# Shaping a minibinder for a DUF4279 protein

How can one small protein satisfy a surface that mixes acidic side chains, exposed backbone and greasy patches? Charges and hydrogen-bonding groups need partners to replace the water they lose, while nonpolar groups need a close fit. This is the problem posed by our target, a DUF4279 domain-containing protein from Cystobacterineae.

Target sequence: MTHFLNIDLELRGTTGVRELVQALEPSMLVLRVTDTEASLEHREQPQSVEEGLHWLVQVVENLPAEARRHWDACEARTMDVGIQADSQPLATLFPVSRDAMAALLRIGAELLFTVYAPITDRPTRFDGKGA

Starting 94-residue minibinder: LEQELEVLEVDGDISPSDIDEIVLFPKNNELFLKVTLDTDKAVKFTLKLRFTVGGQTLDGTFKIEVPEGERSVEQKVSDRFQHQYLKALARAQQ

Folding the sequences together gives this model.
């Protein structure tokens, strides 16, 4: 069935990215970080797009003032909502309320939906044994 | 497209040498992890794995339980890990 997977926070900036990530780390899992980019997700798994968006906004709004300045200085601040598509059901709804949209605007964040195609191609396999 | 899997840590009732095979595969639009052991006793353990996809890496932690008399288990990966993995795969194809 088509379903919500998770939300990743994607950041891009020229300065202060590593400092911002350090401030976010108590509340978030750091997936990737460079001098100019970061990918993170909330430490807990959200059950809906709406819930996940509110949790992420709350993390940002609870940042100390210095870290919030680094957030505000980012060139891009994107909430990447991952969705696994399927042939069924005919429609699946992912509501985003006016309150969630207003919350995103308060922190200058963008919303992105990444919809992964149904897996109909040949399976990809990894065989591995640690050395 | 490079796709590799490495075992970073094994914690629990089993040694790394008892692990015969680990496979990540899709089934019904979900990702599954299959772990096959070289032992016949019941075991519980945690695997920390590193996946490399087209030069990008991501780590996952998986709790594994294999009942006595069985050599393998298949389990669905979390939705958060599936997002991380599919995102890495999609980026590598660009």
């Amino acid at each position: 069935m088509t379903h919500f997977l998770n939300i990743d926070l994607e950041l891009r900036g020229t300065t202060g990215v590593r400092e911002l990530v350090q401030a976010l780390e108590p509340s978030m899992l750091v997936l990737r970080v460079t001098d100019t980019e970061a990918s993170l997700e909330h430490r807990e798994q959200p059950q809906s797009v709406e819930e996940g968006l509110h949790w992420l906004v709350q993390v940002v709004e609870n940042l100390p003032a210095e870290a919030r300045r680094h957030w505000d200085a980012c060139e891009a601040r994107t909430m990447d909502v991952g969705i696994q598509a399927d042939s069924q059901p005919l429609a699946t709804l992912f509501p985003v309320s006016r309150d969630a949209m207003a919350a995103l605007l308060r922190i200058g964040a963008e919303l992105l939906f990444t919809v992964y195609a149904p897996i109909t191609d040949r399976p990809t396999r990894f065989d591995g044994k640690g050395a | 497209l490079e796709q590799e899997l490495e075992v970073l840590e094994v914690d629990g009732d089993i040694s790394p040498s008892d692990i015969d095979e680990i496979v990540l595969f899709p089934k019904n639009n979900e990702l599954f992890l299959k772990v096959t052991l070289d032992t016949d006793k019941a075991v519980k353990f945690t695997l920390k794995l590193r996946f490399t996809v087209g030069g990008q890496t991501l780590d996952g932690t998986f709790k594994i339980e294999v009942p006595e008399g069985e050599r393998s288990v298949e389990q669905k990966v979390s939705d958060r890990f599936q997002h991380q993995y599919l995102k890495a795969l999609a980026r590598a194809q660009q």

The structures and outcomes that follow are all computed, and none is a laboratory measurement.

At the start, the binder's helix lies against target strands carrying L5, N6, D8, E10, E41 and Y116. Its first two strands meet the target's tail around T124 to F126. Substitutions always refer to the binder, and each design is made from the best design so far.

## S17->D/I22->N/H83->V

Is this variant predicted to be a poorer binder than the starting design? Yes, far poorer, with no reliable placement on the target.

Loop residue S17 and strand residue I22 only graze target K129 and F126. H83, on the helix, nestles among target L5, N6, D8, D80, G82 and Y116, hydrogen-bonding to Y116 and the N6 backbone. Valine can make neither bond, so it is a suspect, but three simultaneous changes leave the blame unassigned.

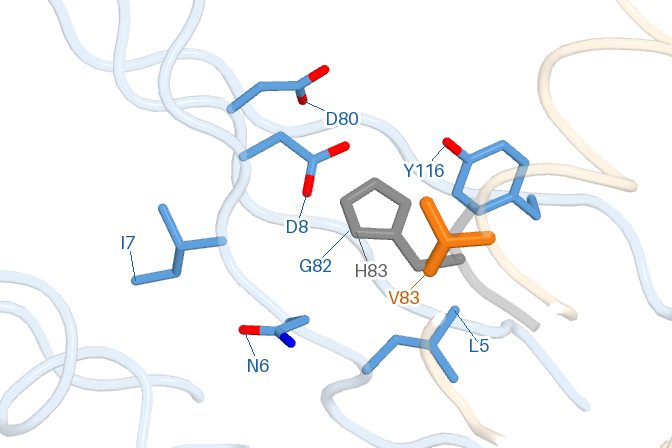
H83->V, with the old side chain in gray, the new one in orange and target residues, including N6, D8 and Y116, in blue. Here and below, any dashes link polar atoms that lie close in one sampled model; the text goes by what most predictions agree on, which may be fewer bonds.

## H83->I

Suppose we swap in H83->I alone. Would that be an upgrade for predicted binding? No, a large downgrade, again without a dependable pose.

This time position 83 is isolated. Isoleucine, like valine, is branched and nonpolar, and the partly polar hollow beside target D8 and Y116 probably needs histidine's flat shape, its polarity, or both.

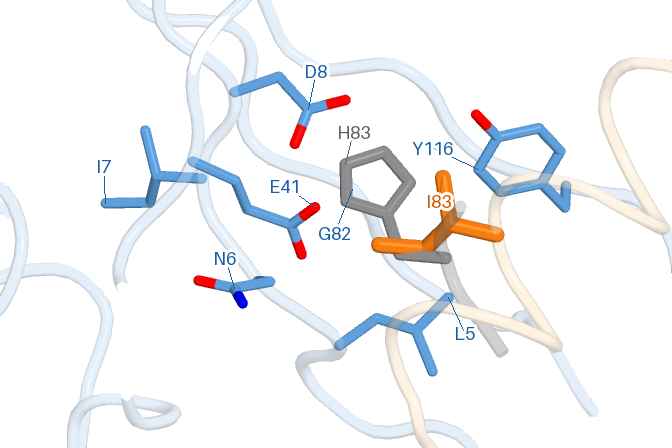
H83->I beside target L5, N6, D8 and Y116.

## L5->A/E21->L

What do these substitutions do to the modelled recognition of the target? It looks essentially the same, so we keep the starting design.

On the first strand, alanine still touches target F126, as L5 did. On the second, E21 only brushed target G128, whereas leucine rests against target R125. Either both positions are tolerant, or a small loss and a small gain cancel.

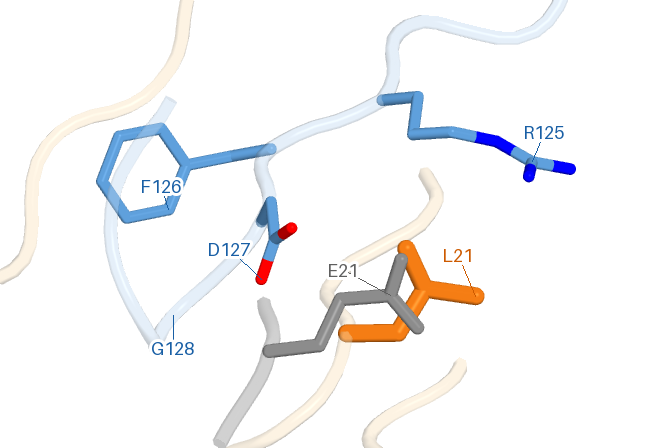
E21->L near target R125, F126, D127 and G128.

## V23->E/R80->Q/Q82->Y

Is this variant expected to bind more poorly than the best design so far? No, about equally, and it is set aside.

Strand position 23 keeps its contact with target R125 and adds a salt bridge. On the helix, R80 had a salt bridge to target E41 and hydrogen bonds to the backbone of target H42 through Q45. Glutamine keeps only the bonds to H42 and Q45. Y82 preserves the L5 contact and Q84 hydrogen bond that Q82 made with the target. The new charge pair may offset the lost one.

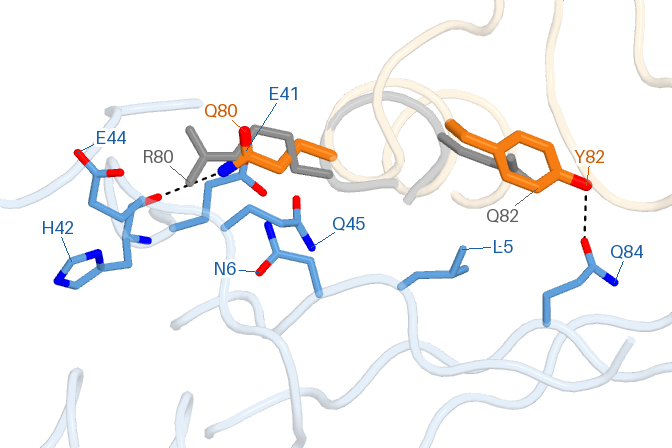
R80->Q and Q82->Y with target L5, E41, H42, Q45 and Q84.

## K87->R

Suppose the helix carries K87->R. Would predicted binding benefit? No, it is more of a wash, and lysine stays.

K87 forms salt bridges with target D8, E10 and D80. Arginine retains the first two, while nearby binder H83 loses its hydrogen bonds. Either positive side chain seems to serve this acidic cluster.

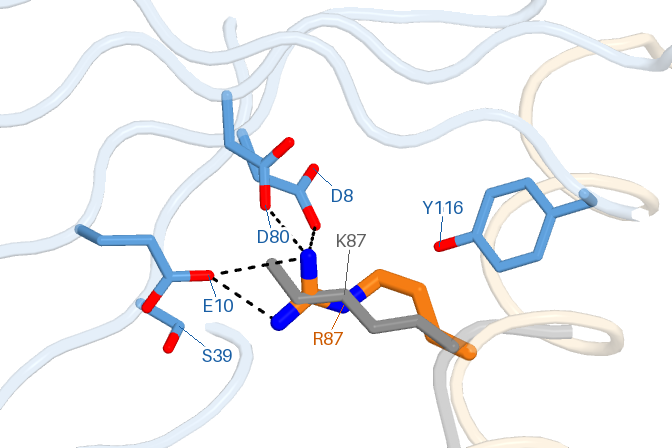
K87->R facing target D8, E10 and D80.

## P26->A

How does P26->A affect recognition? It is predicted to improve, and this becomes the best design so far.

Both residues touch target I119 from the second strand, and binder L5 now also reaches target R125. That small difference hardly explains the gain. Proline restricts the backbone and lacks an amide hydrogen, so alanine may let the strand settle more comfortably along the target's tail.

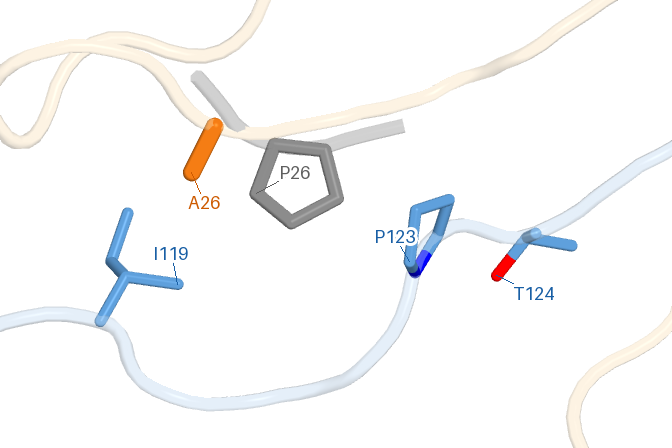
P26->A near target I119, P123 and T124.

## R80->Y/Q82->D/Q84->Y

Is this helix variant a poorer binder in the prediction? Yes, and we leave it behind.

Y80 leans on target L29, giving up arginine's salt bridge to target E41 and its bonds to the target backbone. D82 loses the hydrogen bond to target Q84 and scarcely reaches target L5. Y84 trades a hydrogen bond with target D8 for one with the backbone of target L31. The polar network thins at several points, so no single substitution can be blamed.

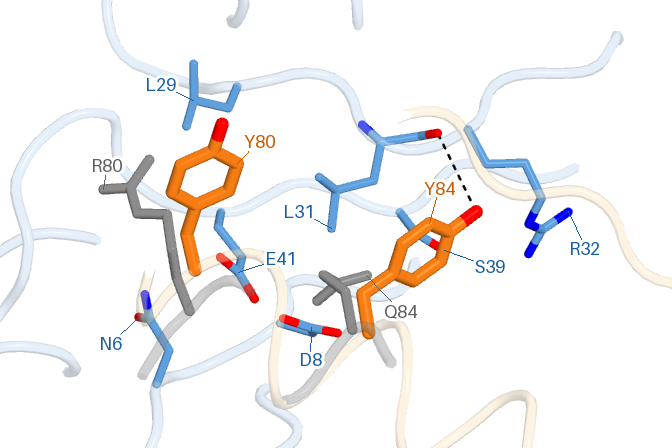
R80->Y and Q84->Y among target D8, L29, L31 and E41.

## D20->P/R80->Y

Suppose we pair D20->P with R80->Y. Would that be an upgrade? No, the prediction is a large downgrade.

At strand position 20, proline preserves the backbone hydrogen bond to target G128 and adds contact with target K129. Y80 touches target L29 and E41 and keeps the backbone bond to target Q45, but lacks the salt bridge and the bonds to target H42, R43 and E44. Two setbacks sharing Y80 suggest that a ring replaces this network badly, though proline may also strain the strand.

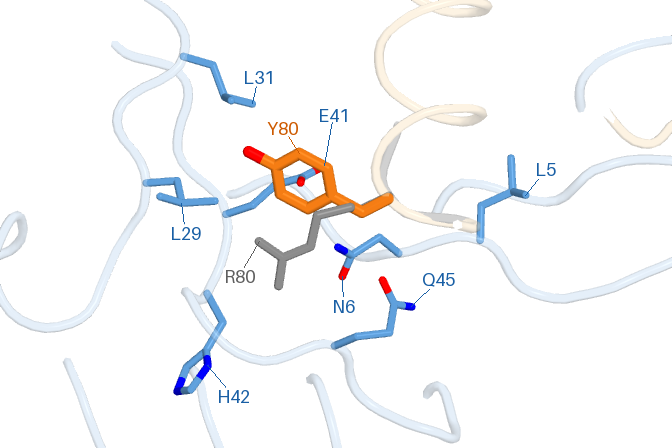
R80->Y with target L29, E41, H42 and Q45.

## Q93->R

What should we expect of recognition with Q93->R? It looks essentially unchanged, so glutamine remains.

Near the helix's end, Q93 barely reaches target D121, while arginine forms a salt bridge with it. A charge pair at the rim probably earns little, because water already satisfies both partners.

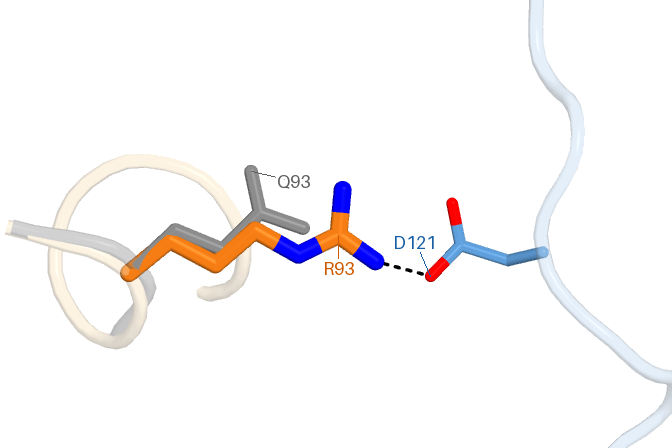
Q93->R beside target D121.

## L5->M

Is the L5->M variant predicted to bind more poorly? No, it is an equivalent binder, and leucine is retained.

L5 lies against target T124, R125 and F126, and methionine keeps T124 and F126. Together with the earlier alanine, this suggests that the position accepts nonpolar side chains of quite different sizes.

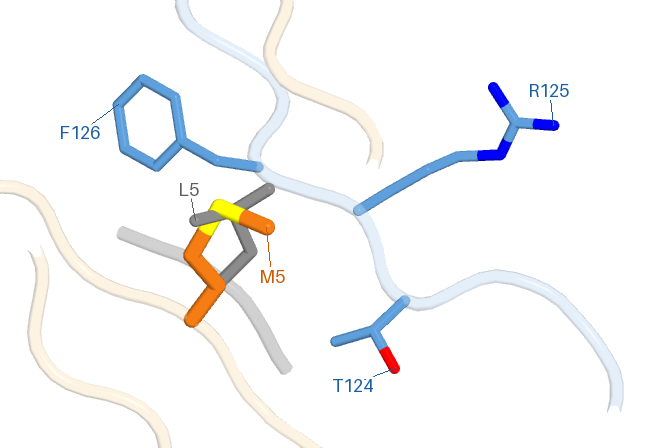
L5->M against target T124, R125 and F126.

## E21->D/L86->W

Suppose we introduce E21->D/L86->W. Would modelled binding gain? No, another wash, and neither is kept.

In the best design so far, E21 forms a salt bridge with target R125. The shorter aspartate loses it and sits near the like charge of target D127. On the helix, tryptophan keeps leucine's contacts with target Y116 and I119 and adds a hydrogen bond to target Q84. There is evidently room for a large ring, though any benefit may be masked by the aspartate.

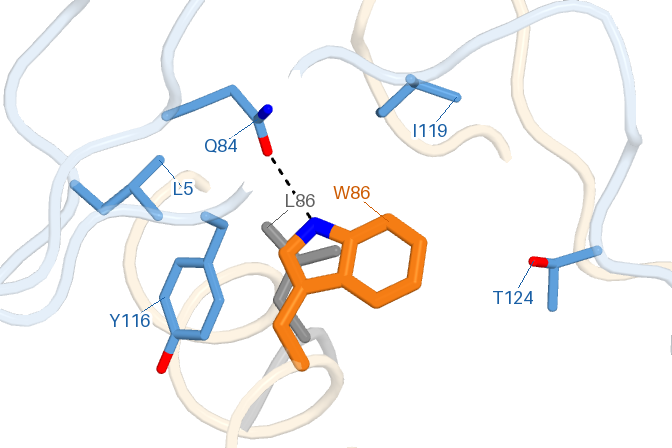
L86->W with target Q84, Y116 and I119.

## N29->H/A90->G

How does recognition respond to this pair? It is predicted to suffer, and both are dropped.

Loop residue N29 hydrogen-bonds to target D86 and the backbone of target I119. Histidine still touches target D86 and P118 but makes neither bond. Glycine removes the faint contact of A90 with target Y116 and tends to loosen a helix. Either change could account for the decline.

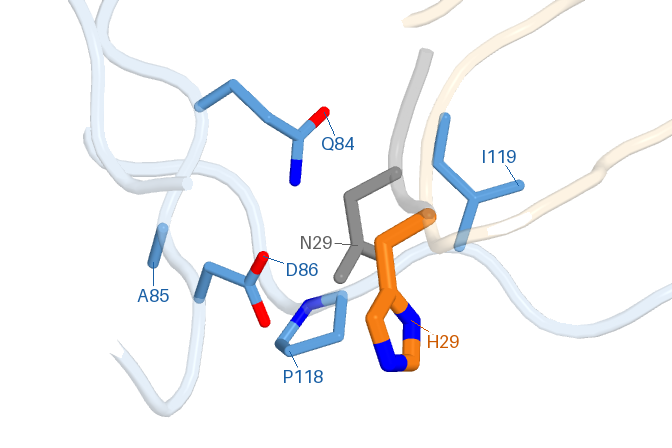
N29->H near target D86, P118 and I119.

## L5->M/L31->W/R80->V

Is this variant expected to be a poorer binder? Yes, so the best design so far stands.

M5 behaves as it did alone, and W31, on the third strand, touches target I119 just as leucine did. V80 merely rests against target Q45, without the bridge to target E41 or the backbone bonds. Position 80 is the likeliest cause, since glutamine, which kept part of that network, was tolerated. An effect of the bulky tryptophan cannot be excluded.

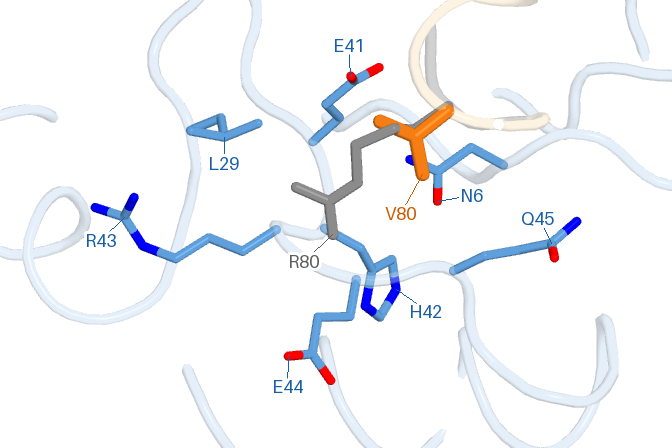
R80->V with target E41, H42, R43, E44 and Q45.

## E4->L/A88->V

Suppose we make E4->L/A88->V. Would that be an upgrade for predicted binding? Yes, an upgrade, and both are carried forward.

Direct contacts do not explain it. Strand position 4 only skims target T124 with either side chain, and helix position 88 has no lasting contact with the target. Elsewhere, binder D20 gains a salt bridge to target K129 and binder L89 meets target D121, while other contacts fade, including the hydrogen bond from binder H83 to target Y116. The greasier residues may adjust the binder's own packing.

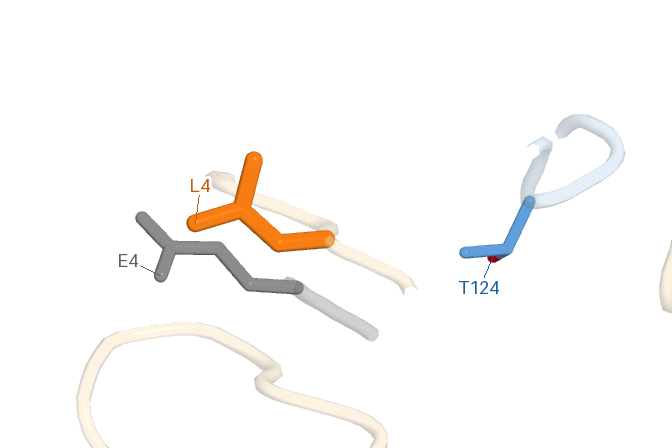
E4->L near target T124.

## L24->K/K87->P/Q93->N

What happens to predicted recognition here? It suffers badly, and no convincing complex emerges.

L24 pairs its backbone with target T124, and a charged lysine might unsettle that strand. Proline removes the salt bridges from K87 to target D8 and E10 and is likely to distort the helix. Q93 was only marginally in touch with target D121, so the first two substitutions are the more plausible causes.

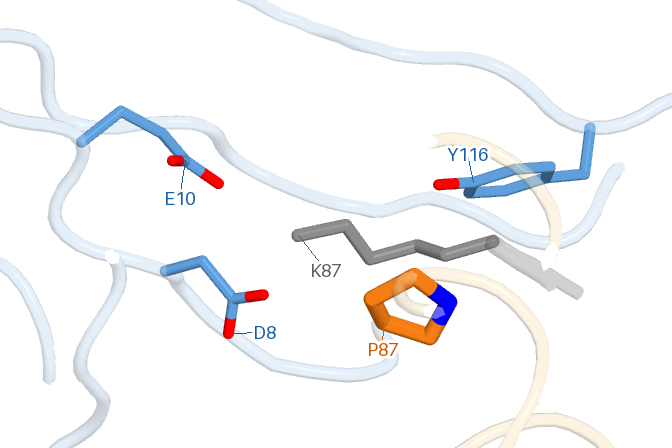
K87->P laid onto the earlier design's pose, with target D8, E10 and Y116.

## Q56->E

Is the Q56->E variant a poorer binder by prediction? No, an equivalent one, and it is not adopted.

Neither residue engages the target from this spot on the fifth strand, which probably explains the indifference. The salt bridge from binder D20 to target K129 disappears without evident cost.

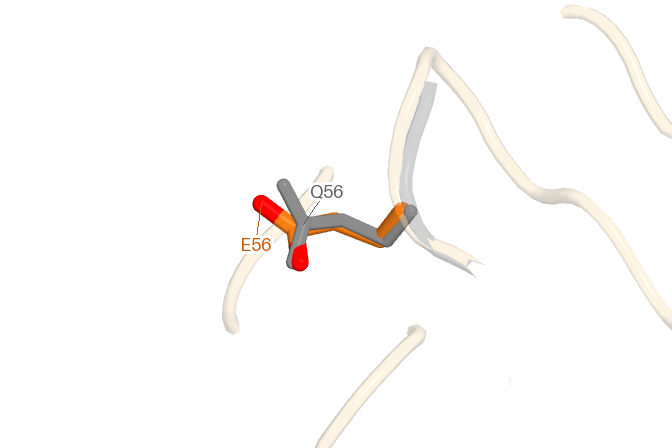
Q56->E, with no target residue close enough to be drawn.

## Q3->R/G55->N/L86->V

Suppose these three go in together. Would binding be expected to improve? Yes, and this becomes the best design so far.

On the first strand, Q3 hydrogen-bonded to target T124. The longer arginine instead lies along target R122 and bonds to its backbone. Loop position 55 stays clear of the target. V86 keeps leucine's contacts with target Y116 and I119, while binder K87 now also touches Y116 and binder F51 meets target T124. The fit may be snugger, but the credit belongs to the set.

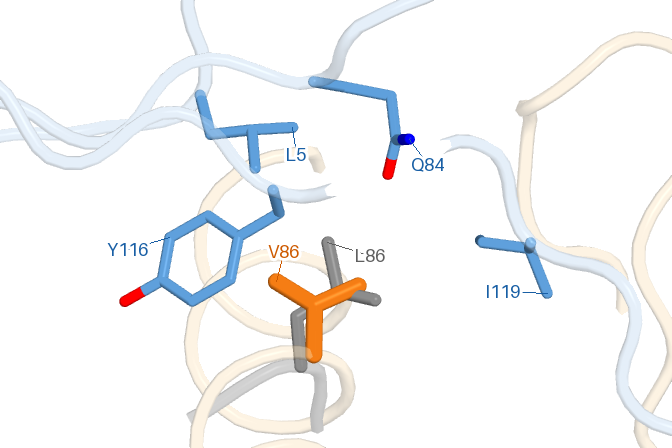
L86->V beside target Y116 and I119.

## L24->D/E30->D/Y85->T

How well is the target recognised after these substitutions? Far less well in the prediction, which finds no trustworthy pose.

Aspartate is a poor strand former and may disrupt the backbone pairing of L24 with target T124. Threonine removes the helix's Y85 ring, which lay against target I119. E30, on the third strand, hardly touched target H3. Both designs with a charge at position 24 fare badly, although neither isolates it.

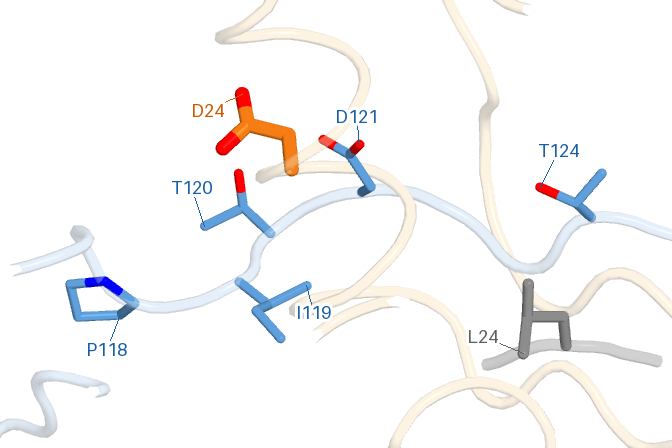
L24->D laid onto the earlier design's pose, near target P118, I119 and T124.

## What this target wants

The best design overall carries Q3->R/E4->L/P26->A/G55->N/L86->V/A88->V. It is predicted to bind far better than the start, with a confidently modelled interface.

Final sequence: LERLLEVLEVDGDISPSDIDEIVLFAKNNELFLKVTLDTDKAVKFTLKLRFTVGNQTLDGTFKIEVPEGERSVEQKVSDRFQHQYVKVLARAQQ

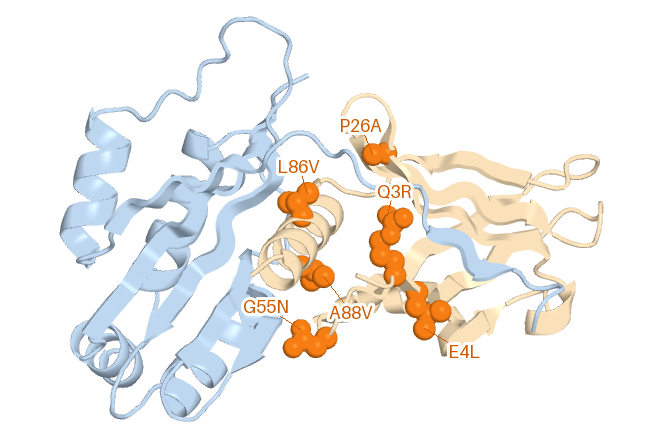
The final complex, with the target in pale blue, the binder in pale orange and side chains that differ from the start as orange spheres.

The predictions favor a helix that answers the target's polar groups. Binder H83, between target N6, D8 and Y116, has the clearest support. Position 87 suits lysine or arginine facing target D8 and E10. Position 80 suits arginine against target E41 and the following backbone, with glutamine tolerated in one combination. Nearby, the final design keeps loop residue N29 bonded to target D86 and I119.

They also favor a regular second strand, with binder D20, I22 and L24 pairing backbone to backbone with target G128, F126 and T124, and alanine rather than proline at 26. Nonpolar side chains of varied size fit at binder position 5, against target F126, and at 86, against target Y116 and I119.

The predictions argue against branched nonpolar residues at binder position 83. Less certainly, because these came in combinations, they argue against tyrosine or valine at 80, histidine at 29, charge at 24, and proline or glycine in the helix. Extra salt bridges at the rim offer little predicted benefit.